Interviewer: The target is a Uma2 family endonuclease from Thermaceae, possibly a single domain of it: MAIRHRFSIEEFERLYQDVQNIELLEGEIYHMSPIGPKHNYRVMQLNHRLSQLFGERARVQVQGSIRLLDKSEPQPDFSLVKLPEEQYQSRLPQENDVILIIEVSDSTLAYDRDEKLPAYAEAGISEYWIVNLNEDVLEVYREPIGRNYRSRTLYRAGEPVEFMGERLEWW

The starting nanobody, numbered sequentially along the chain: QVQLQESGGGLVQAGGSLRLSCAASGSTSSIIVMGWYRQAPGKQRELVAVIQDDDGFYADSVKGRFTISRDNAKNTVYLQMDSLRPEDTAVYYCNALADLGGTEFYWGQGTQVTVSS

The two are predicted to dock like this:
Amino acid sequence: MAIRHRFSIEEFERLYQDVQNIELLEGEIYHMSPIGPKHNYRVMQLNHRLSQLFGERARVQVQGSIRLLDKSEPQPDFSLVKLPEEQYQSRLPQENDVILIIEVSDSTLAYDRDEKLPAYAEAGISEYWIVNLNEDVLEVYREPIGRNYRSRTLYRAGEPVEFMGERLEWW
Amino acid sequence: QVQLQESGGGLVQAGGSLRLSCAASGSTSSIIVMGWYRQAPGKQRELVAVIQDDDGFYADSVKGRFTISRDNAKNTVYLQMDSLRPEDTAVYYCNALADLGGTEFYWGQGTQVTVSS
């Protein structure tokens, strides 16, 4: 018999926090597929570029957990978080610590648009990016309102994105 | 779909031991994690232990006394319950989290464990 069970953050952290390839979104546990070489290469490439451009103004957290609204604990591919990073030795970054979330999407595009986007918007995450590997498109979401974003801008490969006063080559 | 069938419950004196079994059938290759919950009369169902691969994780109330394990060849998960106390008396439910194109939880019908003082 299948029943949708809602987990508190306390329950998830106590019993599931060490379980691999799952994350909590608004009380529901989601399974994350293993990543392949294309995804991993793009993450390494973006990590280098983000750190070069923003390393003195933010810290790049790669595939680490964040805690949102006391009801979600996702593992984004990237979270750019506020300095000083030493504060994260004793706690996870929370919504007010997060400058930017980036998901690198292949088979997970629907999940990143339909499940993660509403959770991030409701948490007030000011800017959310989906790097769409299937179409070589960057989807930039800005101005959260409720469970959505007011702005959605598409960039094709070869079109840099402006962020924090810098032009980023995301491809 | 995943089906779960518990067995191994019964009556035991305090300080004794029981071993619960949960056999999984159906789409068992889709199971990510299995576990045990329990529900005492008049209380909410609570999580007891979960297992992913060979790594077990436990509620504080049972740490050191209960051990979860599995036999992948039989698609069966076991809960070894030692040093049983009257407060462990409950219906024990097997549970599975599965990825079948979406994440779903499955429950067994439950097996009664009664610990007499």

Designer: All structures and outcomes here are computed predictions of the interface, with no measurements behind them.

Interviewer: The first round is D99->E in the binder's CDR3. What does the aspartate touch?

Designer: It lies against H31, on a target strand, and hydrogen-bonds to it. The replacement scores below the starting design, which remains the incumbent. The variant cannot be placed reliably. Glutamate keeps the charge, so its extra length may be the problem.

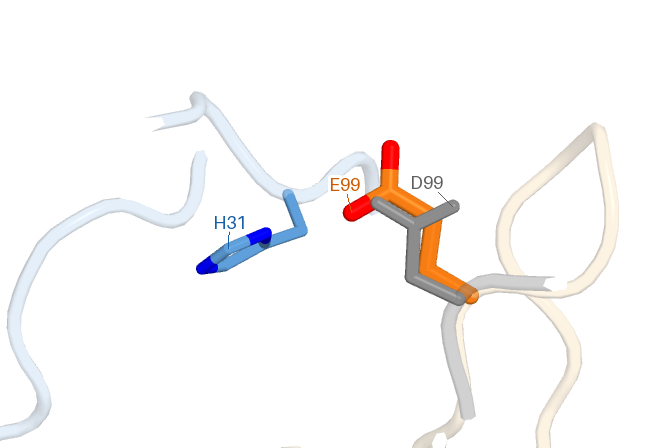
D99->E beside target H31, with the old side chain gray, the new one orange and target residues blue. Only one of the repeated predictions is pictured each time, with dashes for its possible hydrogen bonds; the discussion ignores those that don't recur across predictions.

Interviewer: What about F57->N in CDR2?

Designer: F57 rests against D18 and V19 in a target loop. Asparagine is predicted to diminish binding, so phenylalanine stays. No dependable complex emerges, perhaps because a small amide cannot cover the loop as a broad ring does.

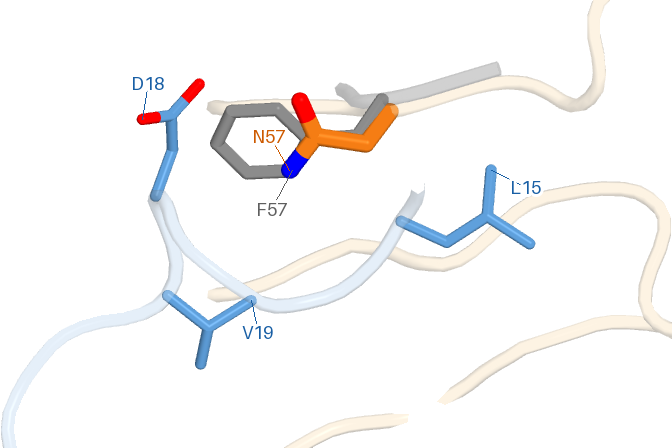
F57->N with target L15, D18 and V19.

Interviewer: How does V33->A fare?

Designer: This CDR1 valine only grazes target Y16. The predicted effect is positive, and the variant becomes the incumbent. A33 contacts target V19, and other contacts shift. Binder R45 gains a backbone hydrogen bond to target R14, binder N95 meets Y16, and binder W107 moves from I3 to L15. Binder F105 loses its backbone bond to target I3, and binder Y106 leaves A2. The smaller side chain may let the nanobody settle toward the target's helix and away from its N-terminus.

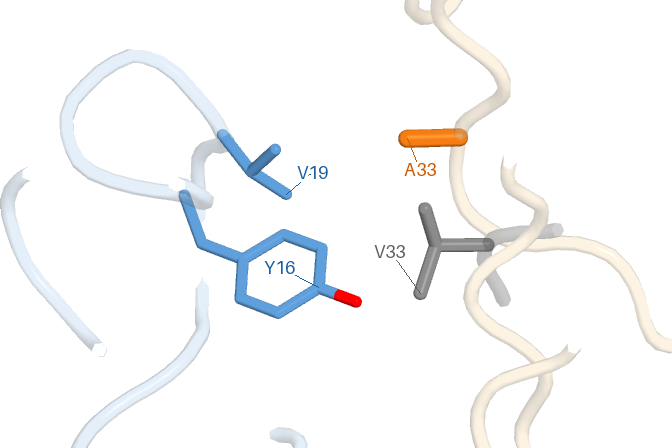
V33->A with target Y16 and V19.

Interviewer: And G102->Y in CDR3?

Designer: The glycine has no consistent contact with the target. Tyrosine is predicted to boost binding and joins A33 in the incumbent. It lies against target R4, while binder E104 loses its salt bridge to that arginine. An aromatic ring suits arginine's flat, charged end and its aliphatic stem, which may outweigh the lost ion pair.

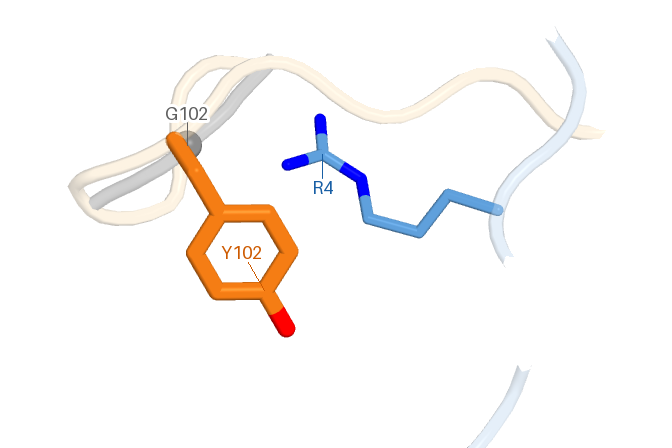
G102->Y beside target R4.

Interviewer: Next door is T103->Y. What is the threonine doing?

Designer: Its backbone hydrogen-bonds to target R4. It also bonds to the backbone of target I29 and H31 and leans on I29. The variant scores far below the incumbent and is dropped. Its binding mode is uncertain, but a residue this close to a strand probably has no room for a large ring.

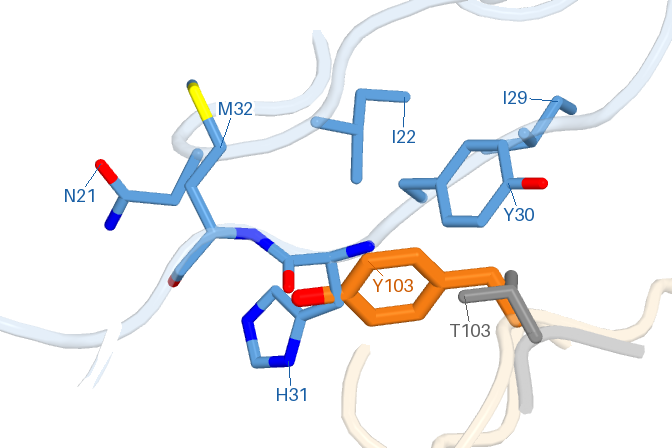
T103->Y, overlaid on the earlier design's pose, with target N21, I22, I29, Y30, H31 and M32.

Interviewer: What happens with Q52->R?

Designer: Q52, in CDR2, sits against target V19 and Q20 and hydrogen-bonds to the backbone of Q20. Arginine is predicted to be severely damaging, so glutamine stays. The prediction settles on no clear arrangement. A longer, charged side chain may be unable to reproduce the amide's fit against this loop.

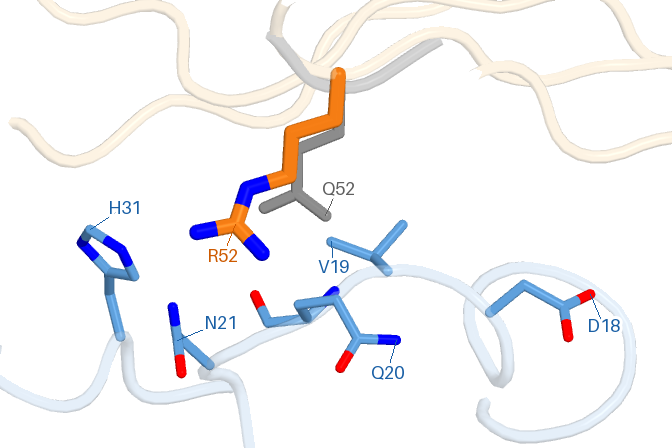
Q52->R, overlaid on the earlier design's pose, with target D18, V19, Q20, N21 and H31.

Interviewer: Back at position 99, what does D99->T do?

Designer: The aspartate still touches and hydrogen-bonds to target H31. With threonine, the design is expected to be a much weaker binder and is set aside. There is no trustworthy complex to inspect. Given the glutamate result, neither polarity nor charge alone seems enough, and aspartate's particular geometry may matter.

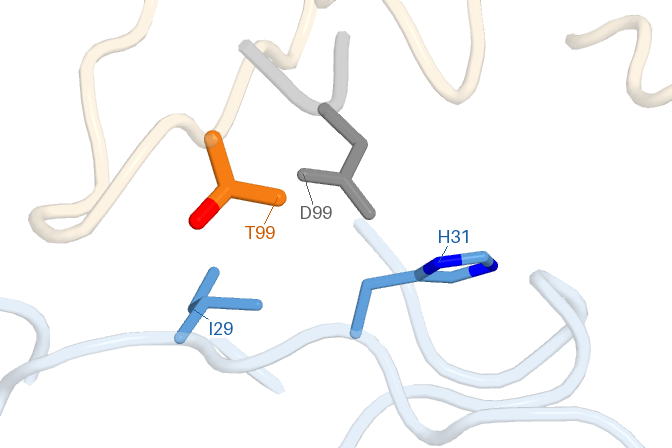
D99->T with target I29 and H31.

Interviewer: And D99->V?

Designer: It replaces the same hydrogen-bonding partner of target H31. It scores below the incumbent, so D99 remains. Valine still touches the histidine, but cannot hydrogen-bond through its side chain, which plausibly explains the decline. The contacts don't explain why the similarly shaped threonine fares worse.

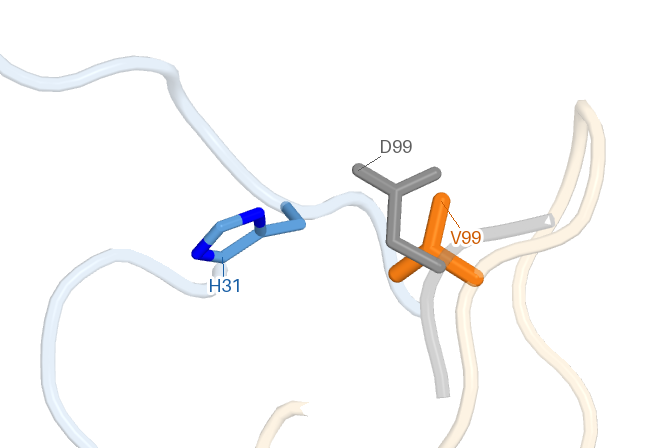
D99->V beside target H31.

Interviewer: How about F105->L?

Designer: This CDR3 ring lies against H5 and F7 near the target's N-terminus. The predicted effect is negative, and leucine is not kept. It holds on to F7 and reaches target Y16, but leaves H5. Binder E104 regains its salt bridge with R4, while binder N95 loses contact with Y16. Leucine may disturb the arrangement around Y16, though several contacts change at once.

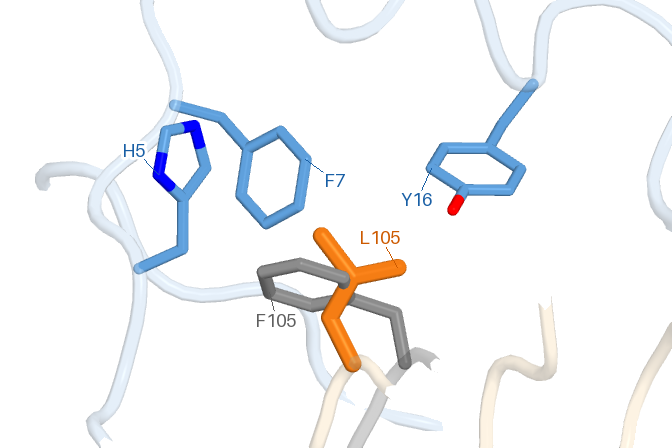
F105->L with target H5, F7 and Y16.

Interviewer: The next round combines T103->V/F105->G. What is being replaced?

Designer: T103 has its hydrogen bonds to target R4, I29 and H31 and its contact with I29, while F105 covers H5 and F7. The pair is predicted to be advantageous, and both enter the incumbent. V103 nestles against target I29 and Y30 without those hydrogen bonds, and G105 only brushes F7 and Y16. Binder D99 also loses its bond to H31.

Valine is about threonine's size and offers the strand a nonpolar surface, while glycine may give CDR3 freedom to adjust. Neither replacement is tested alone, so neither can take the credit.

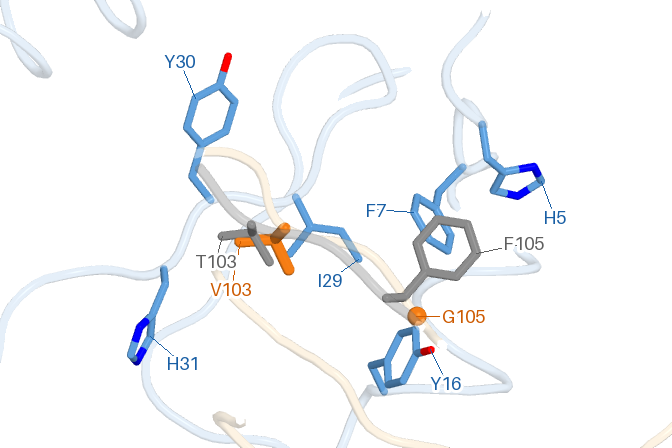
T103->V/F105->G with target H5, F7, Y16, I29, Y30 and H31.

Interviewer: On that incumbent, what does Q52->V give?

Designer: The glutamine still contacts target V19 and Q20 and bonds to Q20's backbone. Valine is predicted to diminish binding sharply and is discarded. The complex is poorly defined, but a short, nonpolar side chain would presumably lose both the reach and the hydrogen bond.

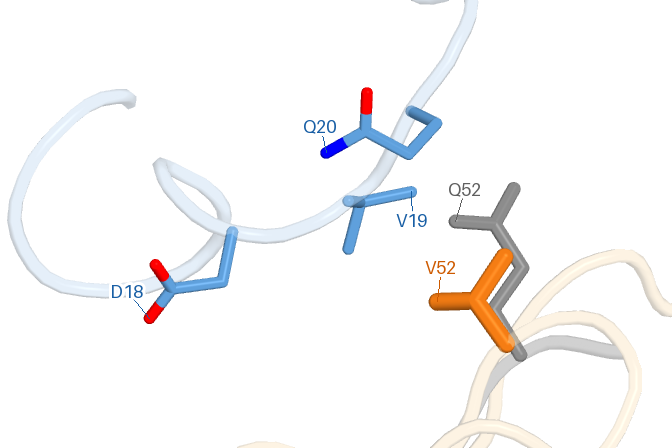
Q52->V, overlaid on the earlier design's pose, with target D18, V19 and Q20.

Interviewer: What about L97->F in CDR3?

Designer: L97, which touches target I29 in the starting design, now rests on Y16 in the helix. Phenylalanine scores well below the incumbent, so leucine stays. No credible placement is found. Both residues are hydrophobic, which suggests the larger, rigid ring is the wrong shape for this space.

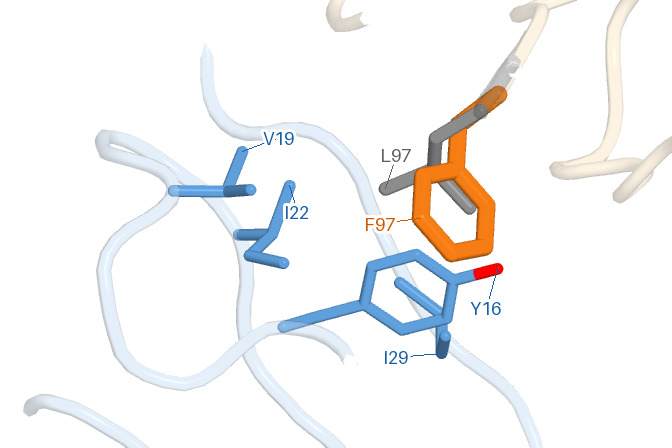
L97->F, overlaid on the earlier design's pose, with target Y16, V19, I22 and I29.

Interviewer: How does Q52->F compare?

Designer: It too replaces the glutamine that bonds to target Q20 and lies along V19. The predicted effect is strongly negative, and the incumbent stands. Again the binder's position is unresolved. A ring offers plenty of surface, but that apparently cannot stand in for the amide.

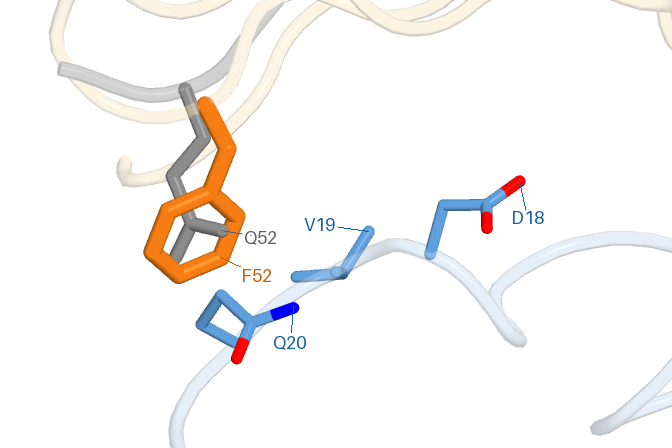
Q52->F, overlaid on the earlier design's pose, with target D18, V19 and Q20.

Interviewer: And Q52->M?

Designer: The same contacts with target V19 and Q20 are at stake. This variant is expected to be a far weaker binder, so Q52 is retained. It also lacks a reliable model of the complex. Methionine approximates glutamine's length and flexibility without the amide, so together these replacements point to a hydrogen bond that needs the right group at the right distance.

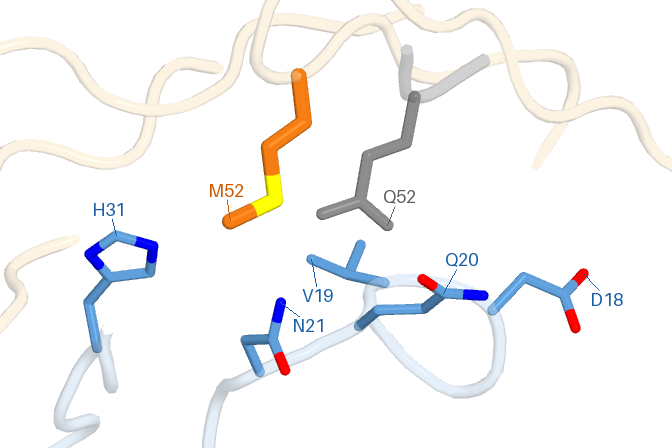
Q52->M with target D18, V19, Q20, N21 and H31.

Interviewer: What does F57->W do?

Designer: In the incumbent, F57 touches only target D18. Tryptophan is predicted to be tolerated, scoring about level, and phenylalanine stays. The larger ring keeps D18 and extends to Q20 with no clear benefit. Alongside the asparagine result, this suggests that a broad aromatic face is useful here and either ring supplies it.

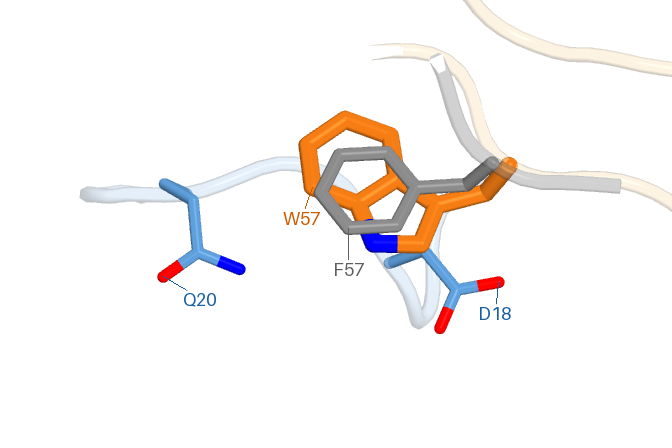
F57->W with target D18 and Q20.

Interviewer: Which design is best overall?

Designer: The one carrying V33->A/G102->Y/T103->V/F105->G. It scores far above the start, and its interface is predicted with confidence. Its sequence is: QVQLQESGGGLVQAGGSLRLSCAASGSTSSIIAMGWYRQAPGKQRELVAVIQDDDGFYADSVKGRFTISRDNAKNTVYLQMDSLRPEDTAVYYCNALADLGYVEGYWGQGTQVTVSS

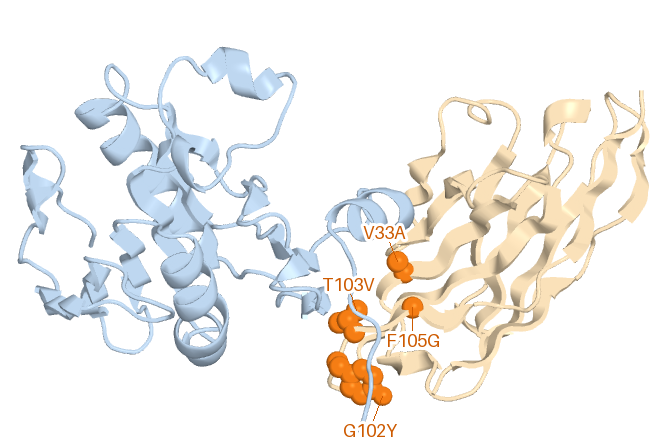
The whole final complex, with the target pale blue, the binder pale orange and side chains that differ from the start as orange spheres.

Interviewer: So what does this target want from a binder?

Designer: The predictions favor covering the target's helix at R14 to Y16, its loop at D18 to Q20 and its strand at I29 to H31. At the helix, the binder's framework contributes: Q44 and R45 meet R14, while Y37 and W107 flank L15, with Y37 bonding to its backbone. Target Y16 takes a hydrogen bond from binder N95 and nonpolar contact from L97.

At the loop, they favor glutamine at binder position 52 for Q20's backbone, a small alanine at 33 against V19, and an aromatic at 57 over D18. Along the strand, binder I32 meets H31, and the compact V103, favored together with G105, meets I29 and Y30. Tyrosine at 102 suits target R4.

They argue against large rings at binder positions 97 and 103, asparagine at 57, leucine at 105 and every tested replacement of Q52. Aspartate is preferred at 99, although those comparisons precede the loss of its bond to H31. A hydrogen bond or salt bridge is not always worth preserving, since each predicted improvement gives up at least one.